Target, shikimate kinase from Haliscomenobacter: MNVYLIGFMGSGKSYTGMQFAKALALPFVDLDTRMEKLEKRSIASIFETEGETYFRDLEAKTLRETLVDDPAIISCGGGTPCFFQNMDWINAHGLSIYLKADVSLLVKRLQKGQEQRPLIRGLDESELERFIASRLEAREPFYAQAKIVIIQEDNQSLLPQLLALYQQYLRDHA

Starting binder, a nanobody (VHH): DVQLQESGGGLVQAGGSLRLSCAASGSFLSFSAIGWWRQAPGKEREFVARISTEGIARLADSVKGRFTISIDSAENTLALQMNRLKPEDTAVYYCFAGNDYPYWGQGTQVTVSS

The site combines a target loop, P118 to L123, with nearby helices. These present hydrophobic side chains (I43, F47, F55, F131), acidic ones (E48, E52, E127) and arginines (R56, R135, R139). Numbering runs sequentially along each chain and follows no antibody scheme.

All structures and binding effects here are computed, not measured. Each variant is compared with the baseline, the best design up to that point, and every mutation is in the binder.

## R58N/Y101F

Problem: What's the predicted binding verdict on R58N/Y101F?

Solution: Favorable: modelled binding strengthens, and both mutations enter the baseline. In CDR2, R58 forms salt bridges with target D124 and E127. The shorter, neutral asparagine instead hydrogen-bonds to E127 and to the backbone of target G122, against which it also rests. In CDR3, Y101 lies against target I43, F47 and F55, while phenylalanine, lacking the hydroxyl, keeps only the F47 contact in this model. Neither mutation can be credited separately.

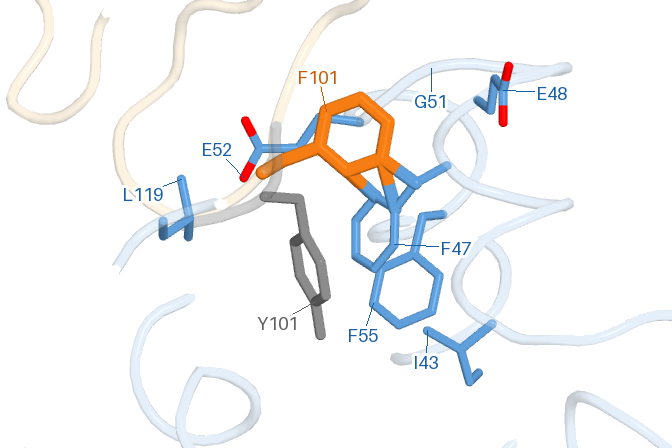
Y101F near target I43, F47 and F55, with the old side chain in gray, the new one in orange and target residues in blue. Only one of the repeated predictions is pictured each time, with dashes for its possible hydrogen bonds; a bond that most other predictions lack is treated as absent in the text.

## A33G/A57S

Problem: Is A33G/A57S predicted to improve on the baseline?

Solution: No, it is a large step backward. A33 in CDR1 sits against target L119, whereas A57 in CDR2 makes no consistent contact. The variant cannot be placed reliably on the target, so its contacts are unknown. Glycine removes a methyl group and loosens the backbone, but either mutation could contribute.

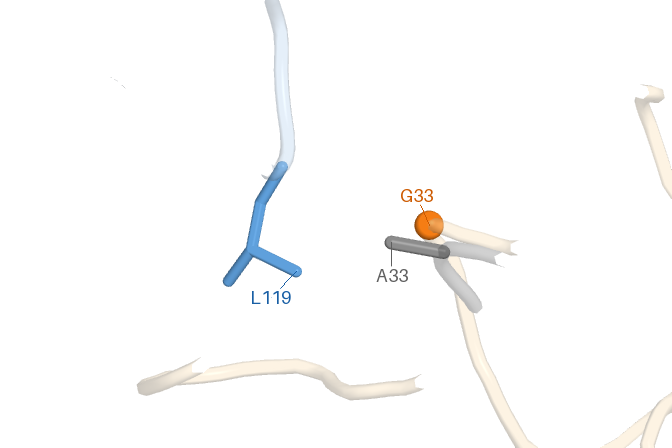
A33G beside target L119.

## N58T

Problem: Should I prioritize N58T when choosing binders to make?

Solution: No, predicted binding falls. Threonine still touches target G122 and hydrogen-bonds to E127, but loses the bond to the G122 backbone. Its single hydroxyl probably cannot serve both partners as asparagine's amide does.

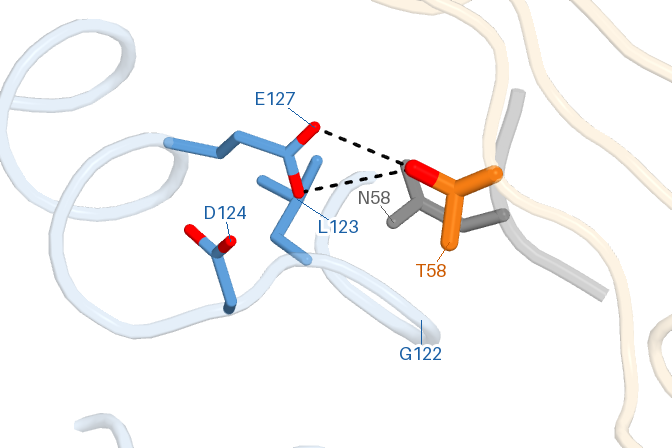
N58T near target G122 and E127.

## A57T/N58R

Problem: If A57T/N58R were the only difference from the baseline, would predicted binding remain the same?

Solution: No, it would decrease. Binder position 57 stays without a lasting contact. Arginine at 58 keeps the backbone hydrogen bond to target G122, touches G122 and D124, and restores salt bridges with D124 and E127. These contacts do not explain the loss. Ordering a long, flexible side chain may be costly, or A57T may be responsible.

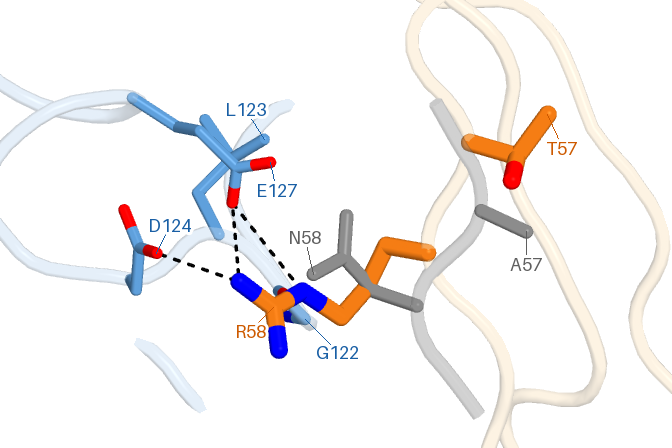
A57T/N58R near target G122, D124 and E127.

## S32A

Problem: How does S32A fare in predicted binding?

Solution: Favorably: modelled binding is stronger, and S32A joins the baseline. Both serine and alanine at this CDR1 position lie against target F131. The partner is unchanged, but a methyl group plausibly suits an aromatic ring better than a hydroxyl, which gives up water when buried.

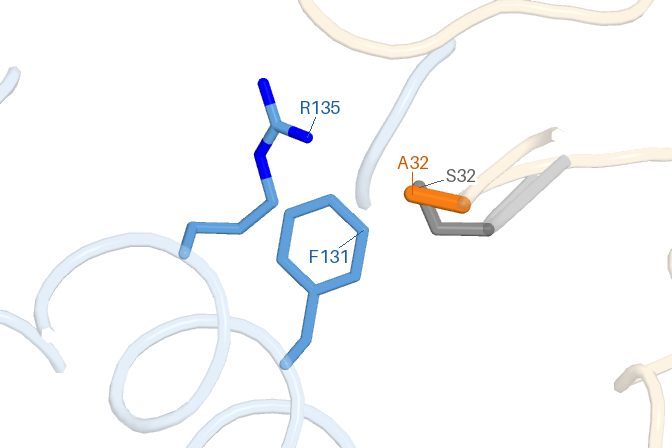
S32A near target F131 and R135.

## N58L

Problem: Do the predictions put N58L ahead of the baseline?

Solution: No, far behind. Leucine is close to asparagine in size but cannot hydrogen-bond through its side chain. It loses the bonds to target G122 and E127 and leans on L123 instead, while binder R50 stops resting against G122. New contacts, from binder N99 to target R135 and binder Y103 to target E52, do not compensate. Polarity appears to matter at position 58.

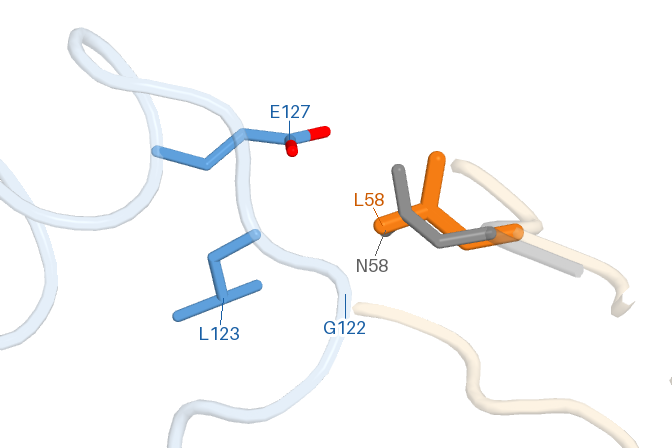
N58L near target G122, L123 and E127.

## I56T

Problem: Does I56T deserve priority among binders to make?

Solution: Yes, predicted binding rises, and I56T is carried forward. This CDR2 residue only grazes target E127 before and after, so the contacts offer no clear explanation. A smaller, polar side chain may be more comfortable beside a carboxylate at the rim of the interface.

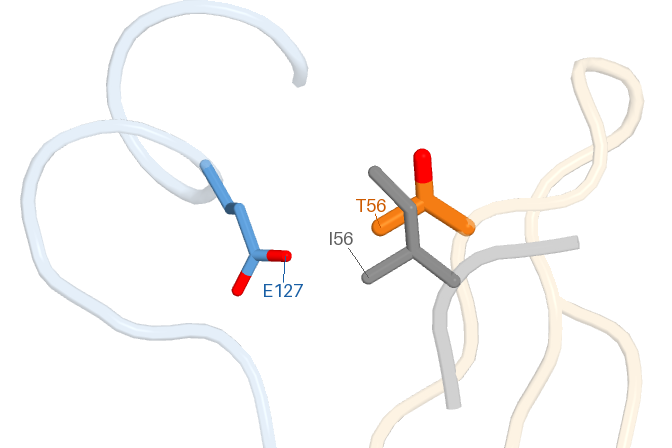
I56T beside target E127.

## F96M

Problem: With F96M as the only change, would predicted binding stay the same?

Solution: No, it would increase, so F96M becomes part of the baseline. At the base of CDR3, both phenylalanine and methionine press against target P118. Methionine remains hydrophobic but is more flexible, and may fit around the proline better than a rigid ring.

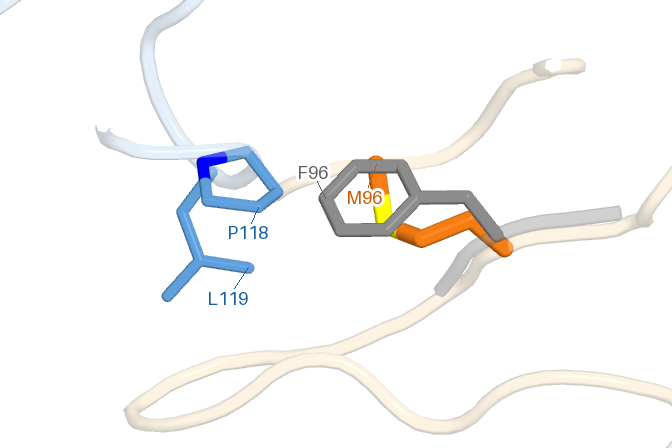
F96M near target P118 and L119.

## N99S

Problem: What's the computed verdict on N99S?

Solution: Indifferent: predicted binding shows no real change, and the baseline keeps N99. Asparagine and serine at this CDR3 position both merely brush target L119 and R135, so shortening the side chain apparently gives up little.

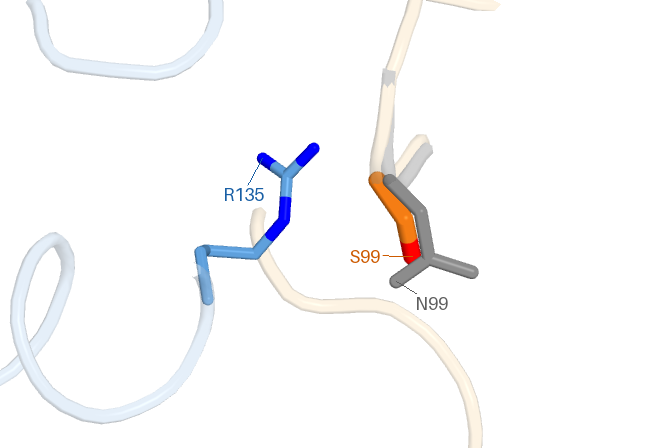
N99S beside target R135.

## D100E

Problem: Is D100E expected to be an improvement on the baseline?

Solution: No, it is a step backward. D100 in CDR3 forms salt bridges with target R56, R135 and R139, despite the like charge of target E52 nearby. Glutamate remains near E52 and keeps R56 and R139, but loses R135. Its extra methylene probably shifts the carboxylate away from the spot where all three arginines can reach it.

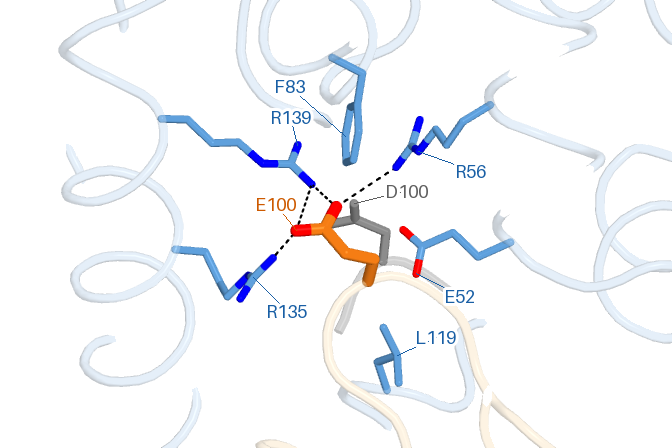
D100E among target E52, R56, R135 and R139.

## A33G

Problem: Should I prioritize A33G on its own?

Solution: No, predicted binding falls. Alanine's methyl group rests on target L119, which glycine hardly reaches, so this small hydrophobic contact seems worth keeping. The loss is milder than with A33G/A57S, although the baseline has changed since then, which prevents assigning the difference to A57S.

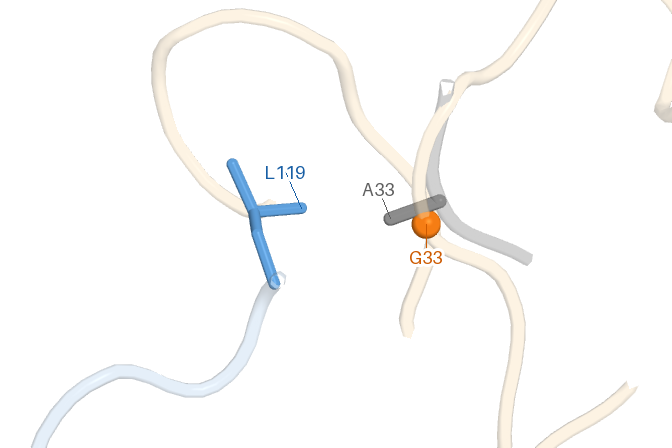
A33G next to target L119.

## G98F

Problem: If G98F were the only difference from the baseline, would modelled binding hold steady?

Solution: No, it would drop sharply. G98 in CDR3 makes only glancing contact with target L119, and with phenylalanine no dependable binding pose emerges. There may be no room for a ring, or the CDR may need a backbone shape that glycine permits.

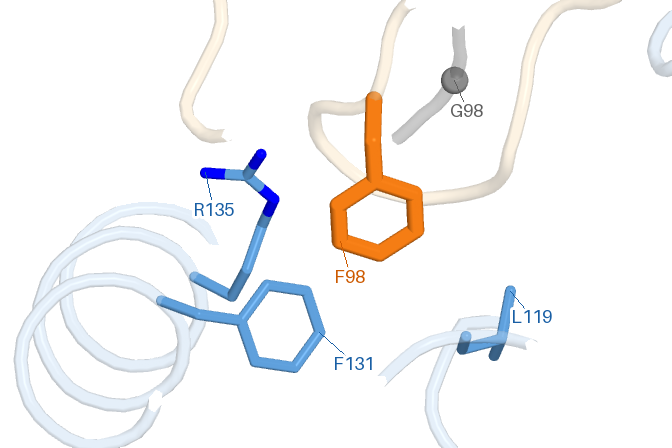
G98F near target L119, F131 and R135.

## N99Q

Problem: What's the predicted binding verdict on N99Q?

Solution: Indifferent: modelled binding is about the same, and N99 stays. Where asparagine only skims target L119 and R135, the longer glutamine lies against R135 and hydrogen-bonds to it. The new bond may simply replace bonds to water, leaving little net gain.

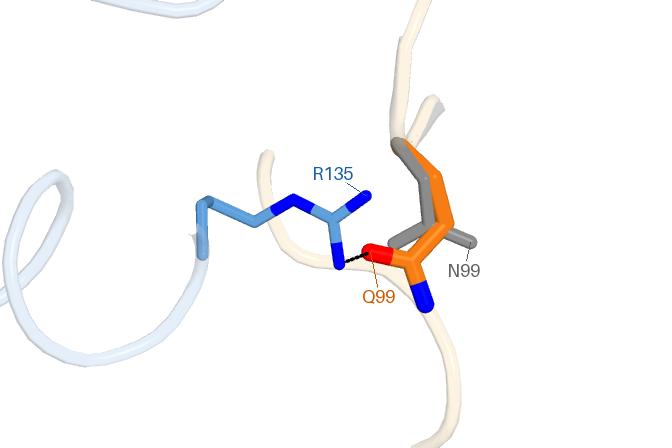
N99Q beside target R135.

## D100T

Problem: Is D100T predicted to do better than the baseline?

Solution: No, it does far worse. Neutral threonine removes the like-charge pairing with target E52 but forfeits the salt bridges to R56, R135 and R139. A new hydrogen bond from the binder's N99 backbone to R135 does not make up for them. Alongside D100E, this suggests that charge matters most here and that length refines the fit.

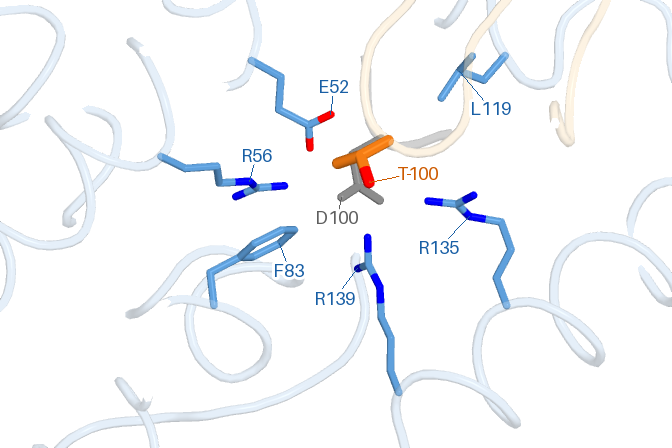
D100T among target E52, R56, R135 and R139.

## N58Y

Problem: Is N58Y worth prioritizing?

Solution: No, predicted binding falls steeply. Tyrosine lies against target L123 and E127 but makes neither of asparagine's hydrogen bonds. Its hydroxyl is probably held too far out to substitute. Taken together, the variants at position 58 point to a compact polar group that reaches both target G122 and E127.

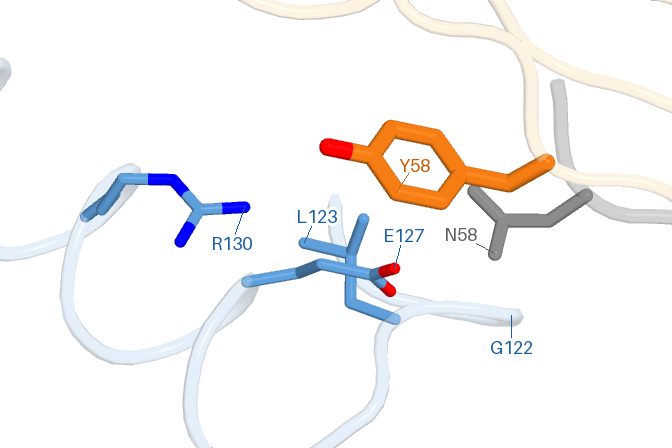
N58Y near target G122, L123, E127 and R130.

## N99F

Problem: Would N99F alone leave predicted binding unchanged?

Solution: No, it would decrease. Phenylalanine turns asparagine's faint contact with target R135 into closer packing. Aromatic rings can pair well with arginine, so the contact itself does not explain the loss. Since serine and glutamine are tolerated, a bulky nonpolar group may be ill suited to this charged neighborhood.

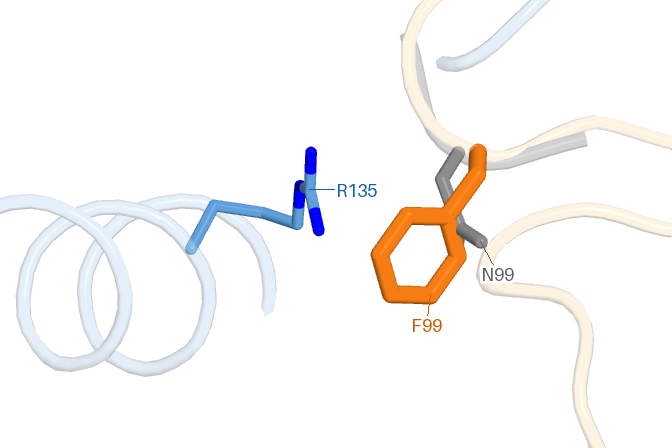
N99F beside target R135.

## What this target wants

The best design overall carries S32A/I56T/R58N/F96M/Y101F. It is predicted to bind far better than the starting nanobody, and its interface is modelled with confidence.

Final sequence: DVQLQESGGGLVQAGGSLRLSCAASGSFLSFAAIGWWRQAPGKEREFVARISTEGTANLADSVKGRFTISIDSAENTLALQMNRLKPEDTAVYYCMAGNDFPYWGQGTQVTVSS

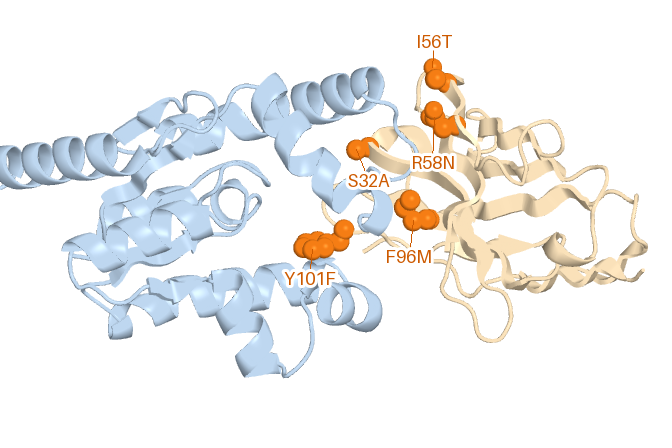
The whole final complex, with the target in pale blue, the binder in pale orange and side chains that differ from the start as orange spheres.

The predictions favor a hydrophobic grip on the target's loop. Binder M96, P102, W37 and W104 surround target P118, while binder A33 and P102 meet target L119. Binder R50 hydrogen-bonds to the backbone of target L119 and R121, and binder F47 lies against target R121 and G122. Of these binder positions, only 33 and 96 are varied, favoring alanine and methionine respectively.

On the helices, the predictions favor binder A32 against target F131. Binder F101 touches target I43, F47 and F55 in the final model, though its mutation is never tested alone. Two polar anchors matter: aspartate at binder position 100 for the three target arginines, and asparagine at 58 for the target's G122 backbone and E127. At the margins, threonine is preferred to isoleucine at binder position 56, and 99 accepts asparagine, serine or glutamine.

In the binder, the predictions argue against glycine at 33, phenylalanine at 98 or 99, leucine, tyrosine or threonine at 58, and lengthening or neutralizing D100.